# Side-chain changes in a minibinder against a formylmethanofuran dehydrogenase subunit E domain

## The starting design and how it sat

The starting design was a helical minibinder of 68 residues, which rested its first and third helices on a formylmethanofuran dehydrogenase subunit E domain-containing protein from an Armatimonadota bacterium. Every structure and outcome described here was computed, and none was measured in an experiment.

Target sequence: MKEFTDLDFAKSYHGHLGPFLVIGIKMGNRAIRELKPESCFQLQATVHCPENPPPSCVIDGIQLSSGCTMGKGNIAHSPTSGEVKAVFTNKNTGQSVEIELKDEFLHKATEVLKSAGEEEASMLCWNSADDDMFIVQHLPNTCRTQ

Starting binder sequence: GLSPAERHDRLVLSFELFIPAQRAHRRQKNGEPPDPDDVREMRRIIAEMNRRFPGDGFVRWVAAALPQ

The predicted pose of the binder on its target:
């Protein structure tokens, strides 16, 4: 699968460019790099985030980049009060990765939002290295011996 | 409708609310009460958002997770 990089399309789809939209795009792109699916039909995602914007906008970003969508039934939302985390699984290999937004990165994005506005905070998210933004953990496989 | 400045302020307050909310959520997952300083900060922001931007869904969501 190719990584998603069309921020103009993302803005048109979502209605505006926001930091959590971009965070979601990058989470899905990272999952593709880690899990190497042949197509989005091999992927499943569970998104742990609040039920409302701003943080729930991460779901739109994940849908755009990973191809895990409500319509295909390969994305689920697990509402939480205080995290932005997604678990992706390649259904063909049984491999899973957990990608979680770092608290310190949220602090950094908040400061850019305050000083320079929403679009600049979104571009901070886009231009930052993944390791500055995310904790990435491969989850252990269980019962994969058949 | 909200002016551009008011939309910006609402967004900033939402981000500022999410910071202590994340810490509180992490403590809750560990079976710990939230840090009193974080609860105080969340309550301050929630009160401001309820006054200036009544009916905000994110505020309602975070407030429902607080004790009391």
């Amino acid at each position: 699968m190719k990584e998603f990089t069309d921020l103009d399309f993302a803005k048109s789809y979502h209605g505006h460019l926001g930091p959590f939209l971009v965070i979601g795009i990058k989470m899905g792109n990272r999952a593709i790099r880690e899990l190497k699916p042949e197509s989005c039909f091999q992927l499943q995602a569970t998104v742990h985030c609040p039920e409302n914007p701003p943080p729930s906008c991460v779901i739109d970003g994940i849908q755009l980049s990973s191809g895990c969508t409500m319509g295909k039934g390969n994305i689920a939302h697990s509402p939480t009060s205080g995290e932005v985390k997604a678990v992706f699984t390649n259904k063909n290999t049984g491999q899973s990765v957990e990608i979680e937004l770092k608290d310190e990165f949220l602090h950094k994005a908040t400061e850019v939002l305050k000083s320079a506005g929403e679009e600049e905070a979104s571009m901070l998210c886009w231009n930052s290295a993944d390791d500055d933004m995310f904790i990435v953990q491969h989850l252990p496989n269980t019962c994969r011996t058949q | 409708g909200l002016s551009p400045a008011e939309r910006h302020d609402r967004l900033v307050l939402s981000f500022e609310l999410f910071i202590p909310a994340q810490r509180a959520h992490r403590r809750q997952k560990n079976g710990e009460p939230p840090d009193p300083d974080d609860v105080r900060e969340m309550r301050r922001i929630i009160a401001e958002m309820n006054r200036r931007f009544p009916g905000d869904g994110f505020v309602r969501w975070v407030a429902a997770a607080l004790p009391q």

Helix 1 supplied most of the interface. Its residues F15, F18 and I19 covered a largely nonpolar target surface that included F20, P54, P55, L106 and L113. Around them, binder residues E16, R26 and K29 formed salt bridges. From helix 3, F58 and W61 met the proline-rich stretch of the target that began at P50.

Each mutant was compared with the parent sequence, meaning the best design up to that point.

## L11K/F58M

Binder L11 lay against target P54, L113 and E118, while binder F58 covered target P50, P53, P54 and P55. With lysine and methionine in their places, the mutant was predicted to bind worse and was set aside.

K11 gained a salt bridge to target E118 but left P54, and M58 reached only target P55. The new charge pair probably did not repay the lost packing on the prolines, although the two mutations were not separated.

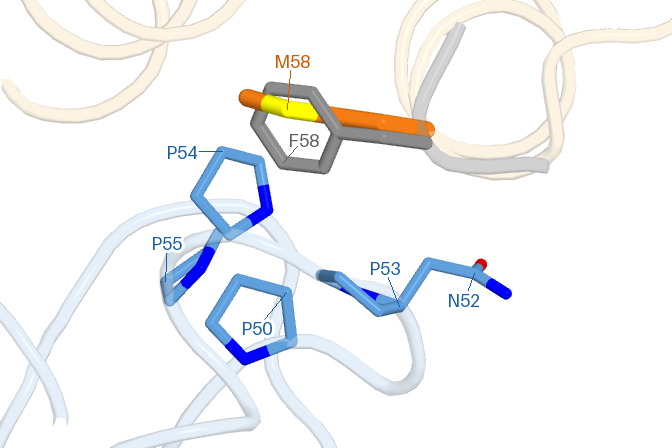
F58M beside target P50 and N52 to P55, with the old side chain in gray, the new one in orange and target residues in blue. Only one of the repeated predictions is pictured each time, with dashes for its possible hydrogen bonds; the description keeps to bonds found in a majority of the models.

## Q22M/P36A

Binder Q22 rested on target G82, D103 and L106, whereas P36, in helix 2, had no lasting contact with the target. Together, the mutations were predicted to improve binding, and this mutant became the parent sequence.

M22 touched target G82, L101 and D103, and binder R23 gained a salt bridge to D103, while binder R26 lost its bridge to target E100. Methionine may have suited the nonpolar surface near L101. A36 made no steady contact either, but alanine favors helices and could have helped indirectly, so neither mutation could take the credit alone.

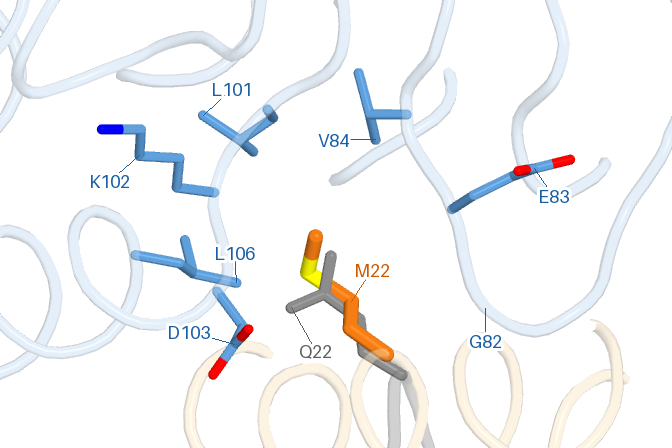
Q22M among target G82, L101, D103 and L106.

## F58W

The binder phenylalanine covering target P50, P53, P54 and P55 was enlarged to tryptophan. This was predicted to impair binding, so F58 stayed.

W58 still met most of these prolines but exchanged target P53 for N52. Being aromatic was apparently not enough, and the larger indole may have matched this surface less closely than a phenyl ring.

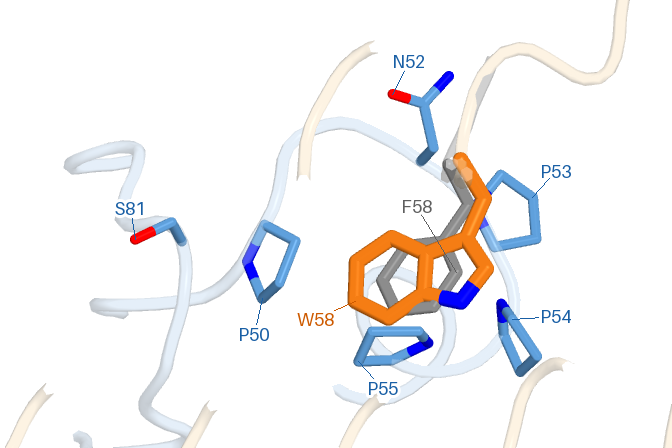
F58W against target P50, N52, P53, P54 and P55.

## R26Q

Binder R26 formed a salt bridge with target D103. Replacing it with neutral glutamine left predicted binding about the same, and the parent sequence was kept.

Q26 only grazed target E100. The lost bridge seemed dispensable, perhaps because binder R23 also paired with D103.

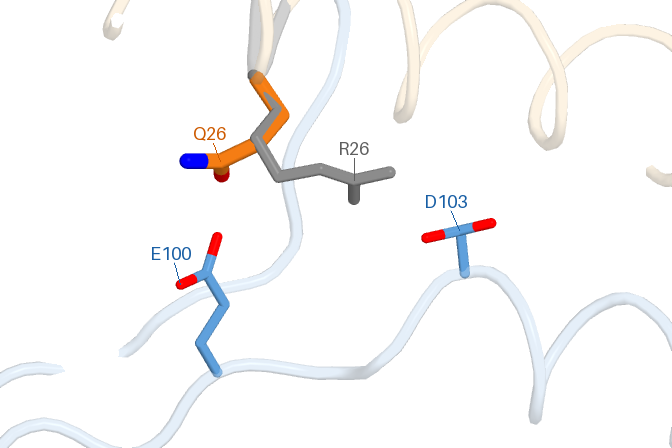
R26Q near target E100 and D103.

## I19M/M22Y

In the parent sequence, I19 sat on target L106, H107 and T110, and M22 on target G82, L101 and D103. The double mutant was predicted to bind far worse and was dropped.

M19 kept the same partners. Y22 formed hydrogen bonds to the backbone of target V84 and L101, but binder R23 lost its hold on target D103, and binder F18 no longer touched target E83. The bulky tyrosine may have displaced its neighbors, or flexible methionine may have replaced branched isoleucine poorly. Added hydrogen bonds did not guarantee a better prediction.

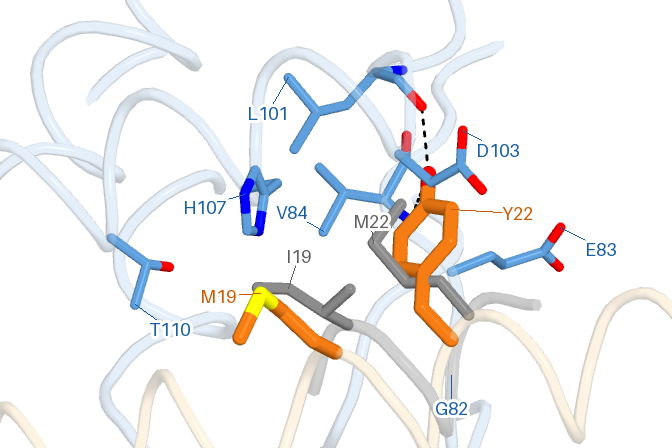
I19M and M22Y with target V84, L101, D103, H107 and T110.

## H8F

Binder H8, near the beginning of helix 1, leaned on target L113. Phenylalanine here was predicted to make little difference to binding and was not adopted.

F8 touched target G117 as well as L113. The position lay at the rim of the interface, where a more hydrophobic ring probably buried little extra surface.

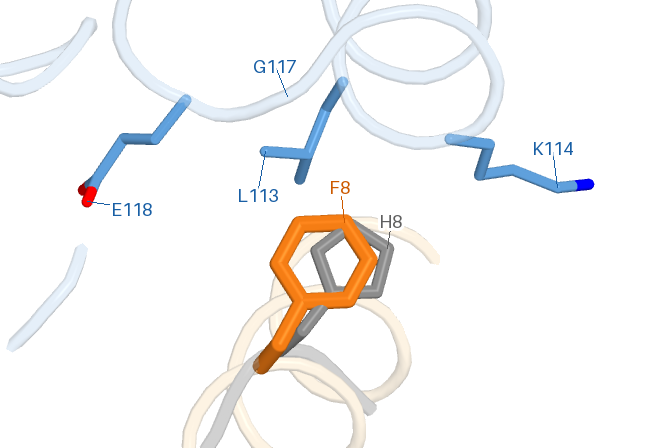
H8F beside target L113, K114, G117 and E118.

## F18I/F58M

Binder F18 reached across target F20, P50, P55, G82, E83, V84 and L106, and binder F58 lay on the adjoining prolines. Exchanging both rings for nonaromatic side chains was predicted to impair binding, and the parent sequence stood.

I18 retained only target F20, P55 and L106, and M58 only target P50 and P55. Both replacements were hydrophobic, so lost reach and shape were the likely problem, though the share of each was unknown.

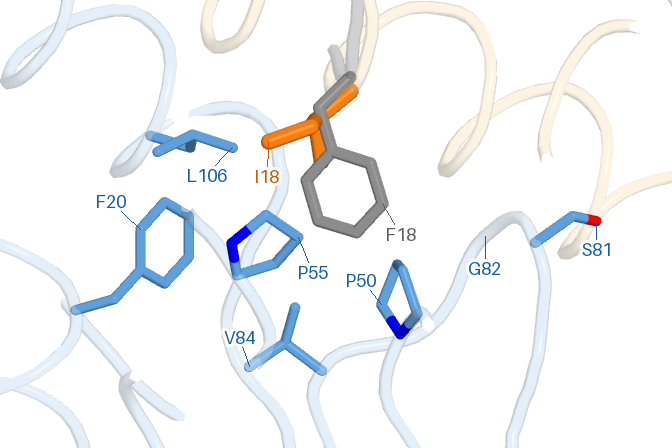
F18I among target F20, P50, P55, G82, V84 and L106.

## F18Y

This mutation added just a hydroxyl to binder F18, whose ring was surrounded by target residues including F20, P55, V84 and L106. The mutant was predicted to bind far worse, and phenylalanine was retained.

Y18 preserved nearly all the packing and formed a hydrogen bond to the backbone of target G82, so the contacts alone did not explain so large a loss. Plausibly the site was too tight for the hydroxyl, or the bond failed to repay the cost of stripping water from it.

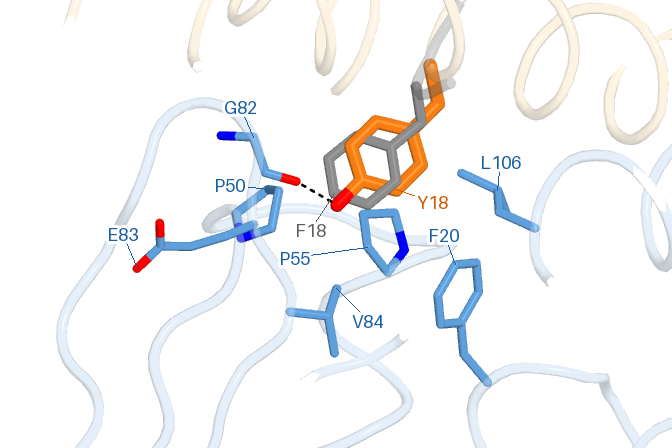
F18Y with target F20, P55, G82, E83, V84 and L106.

## E16S/F18I

Serine replaced binder E16, the salt-bridge partner of target K114, and isoleucine again replaced F18 in the site lined by target F20, V84 and L106. Binding was predicted to be worse, so neither mutation was carried forward.

S16 merely brushed target T110, and I18 again fell short of target P50 and G82 to V84. Some packing by binder H8, R23 and F58 also shifted or disappeared. The recurring loss with F18I suggested an underfilled site, but the missing salt bridge could have contributed.

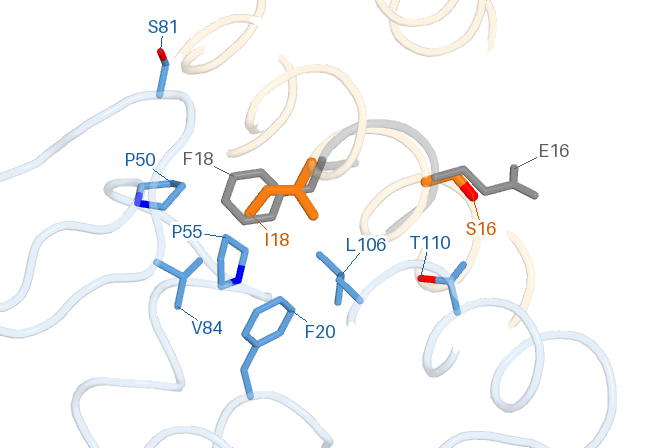
E16S and F18I near target F20, P55, V84, L106 and T110.

## F18Y/M22Q

Tyrosine at binder position 18, facing target F20 and V84, was combined with a return to glutamine at position 22, where methionine had touched target G82, L101 and D103. The pair was predicted to impair binding severely and was discarded.

Y18 and Q22 formed hydrogen bonds to the backbone of target E83 and G82, respectively. Contact with target L101 vanished, as did the bridge from binder R23 to target D103. Since F18Y alone had caused a large predicted loss, the hydroxyl may have been enough to account for this one.

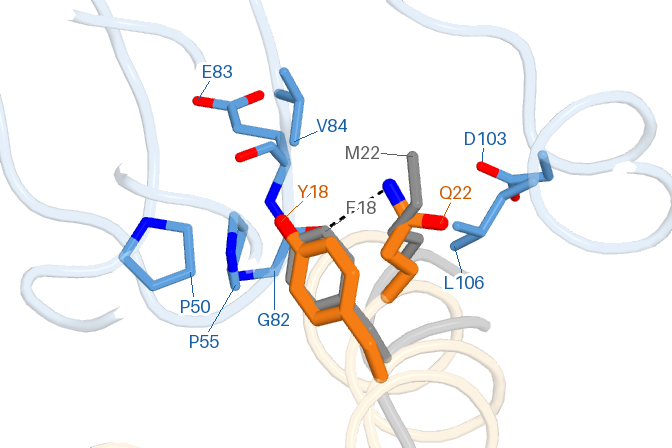
F18Y and M22Q beside target G82, E83, V84, D103 and L106.

## F15W

Binder F15 sat centrally, among target P19, F20, P54, L106, T110 and L113. With tryptophan there, the design was predicted to bind far worse, and the parent sequence was unchanged.

W15 kept all those neighbors and added target A109, while binder H8 came away from target L113. The larger ring may have overfilled the site and nudged helix 1 out of place.

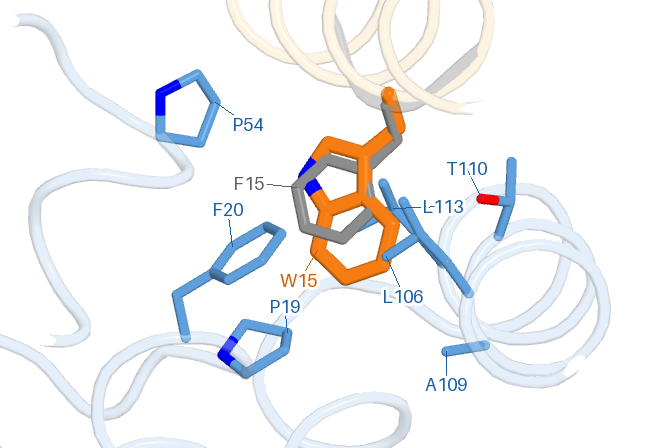
F15W among target P19, F20, P54, L106, A109, T110 and L113.

## I19Y/H25R

Binder I19 contacted L106, H107 and T110 on a target helix, and binder H25 lay on the target loop at G82 and E83. Mutating them to tyrosine and arginine was predicted to impair binding, so both were left behind.

R25 gained a salt bridge to target E83. Y19, however, abandoned target L106 and T110 and lay on D103 and H107, while binder R23 lost its bridge to D103. A poorly seated tyrosine was a reasonable suspect, although it was not tested alone.

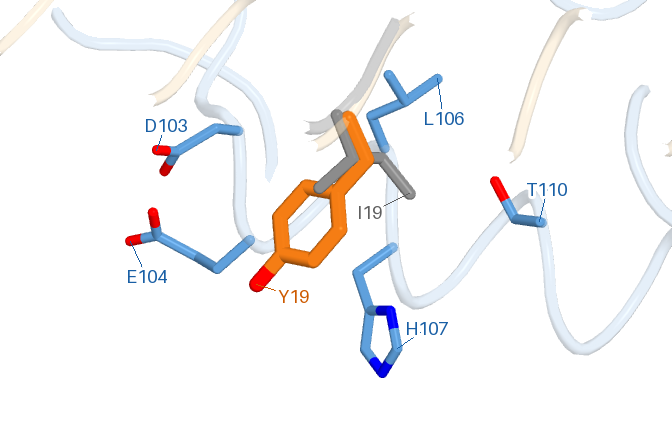
I19Y against target D103, L106, H107 and T110.

## F15M

The binder ring lying between target P19, F20, P54 and the helix bearing L106, T110 and L113 was changed to methionine. The mutant was predicted to bind about as well as the parent sequence, which remained in place.

M15 lost target F20 and P54 but picked up A109. Set beside F15W, this suggested that the site did not require an aromatic ring, and accepted a flexible hydrophobic chain more readily than extra bulk.

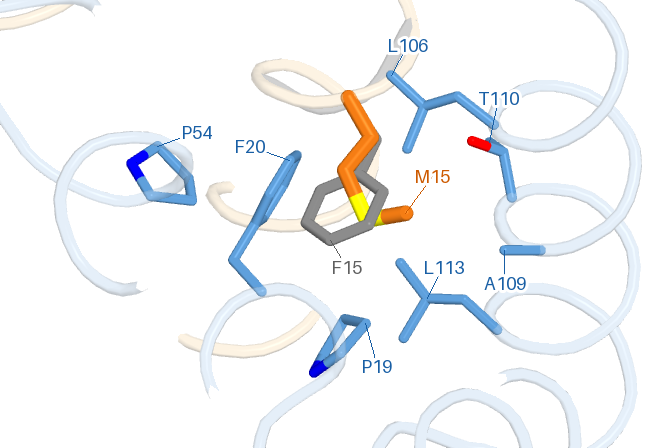
F15M with target P19, F20, P54, L106, A109, T110 and L113.

## E16K/I19K

Lysines replaced binder E16, which paired with target K114, and binder I19, which rested on target L106, H107 and T110. Predicted binding became far worse, and the mutant was rejected.

The binder could not be placed reliably on the target, so no new contacts could be read. On chemical grounds, K16 might have repelled target K114, and K19 would have brought a charge onto a largely nonpolar patch.

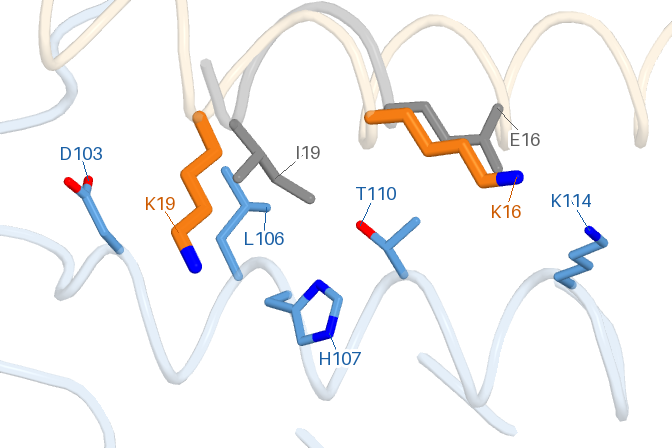
E16K and I19K with target D103, L106, H107, T110 and K114.

## P67A

P67 lay in the binder's terminal loop and made no steady contact with the target. Alanine was predicted to leave binding essentially unchanged and was not taken up.

A67 likewise stayed clear of the target, which probably explained the lack of effect.

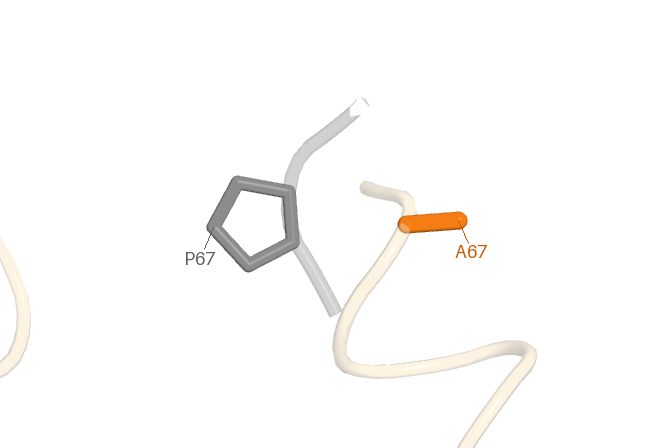
P67A, with the old binder laid onto the new pose and no target residue near enough to be drawn.

## W61E

Binder W61, in helix 3, touched target P50, E51, P79 and T80 and formed a hydrogen bond to the T80 backbone. Glutamate in its place was predicted to improve binding, and this mutant became the parent sequence.

E61 lay against target P50, E51 and S81, with hydrogen bonds to the backbone of E51 and N52 and to the N52 side chain. The backbone of binder G57 also gained a hydrogen bond to target N52. A carboxylate is a good acceptor for a loop's amide groups, and this network apparently outweighed both the lost aromatic packing and the nearby negative charge of target E51.

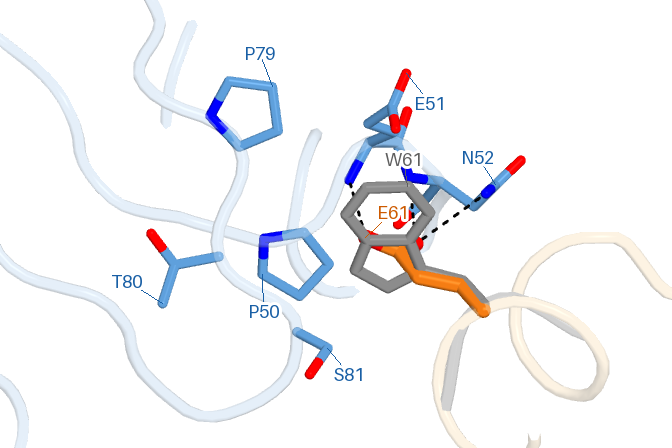
W61E beside target P50, E51, N52, P79, T80 and S81.

## The final design: Q22M/P36A/W61E

The best design carried Q22M/P36A/W61E. It was predicted to bind far better than the starting design, and its interface was modelled with confidence.

Final binder sequence: GLSPAERHDRLVLSFELFIPAMRAHRRQKNGEPPDADDVREMRRIIAEMNRRFPGDGFVREVAAALPQ

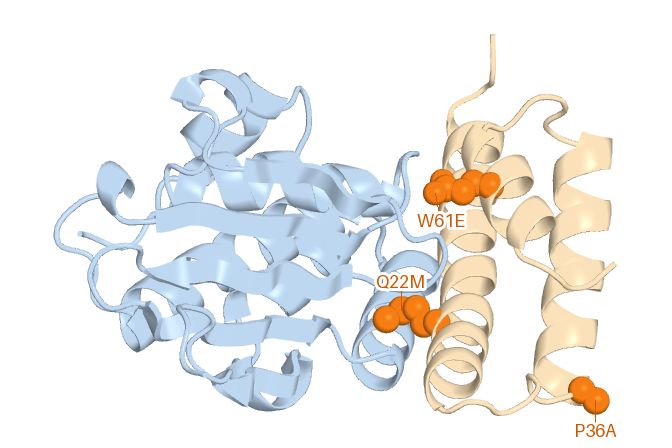
The whole final complex, with the target in pale blue, the binder in pale orange and the side chains changed from the start as orange spheres.

## What this target wanted from a binder

The predictions favored a hydrophobic core of well-matched size at binder positions 15, 18 and 58. Position 15 accepted phenylalanine or methionine, while phenylalanine fared best at 18 and 58. Isoleucine remained the preferred residue at 19, although its replacements were only tried alongside other mutations.

Around that core, the predictions favored glutamate at binder position 61, bonding to the target loop at E51 and N52, and methionine at 22 together with alanine at 36. Binder positions 8, 26 and 67 tolerated the mutations tried, without gain.

The clearest things to avoid in the binder were tryptophan at 15 or 58 and tyrosine at 18. Double mutants also cautioned against trimming the rings at 18 and 58, and against placing lysines at 16 and 19. New hydrogen bonds or salt bridges did not rescue predicted binding in mutants that also altered the core.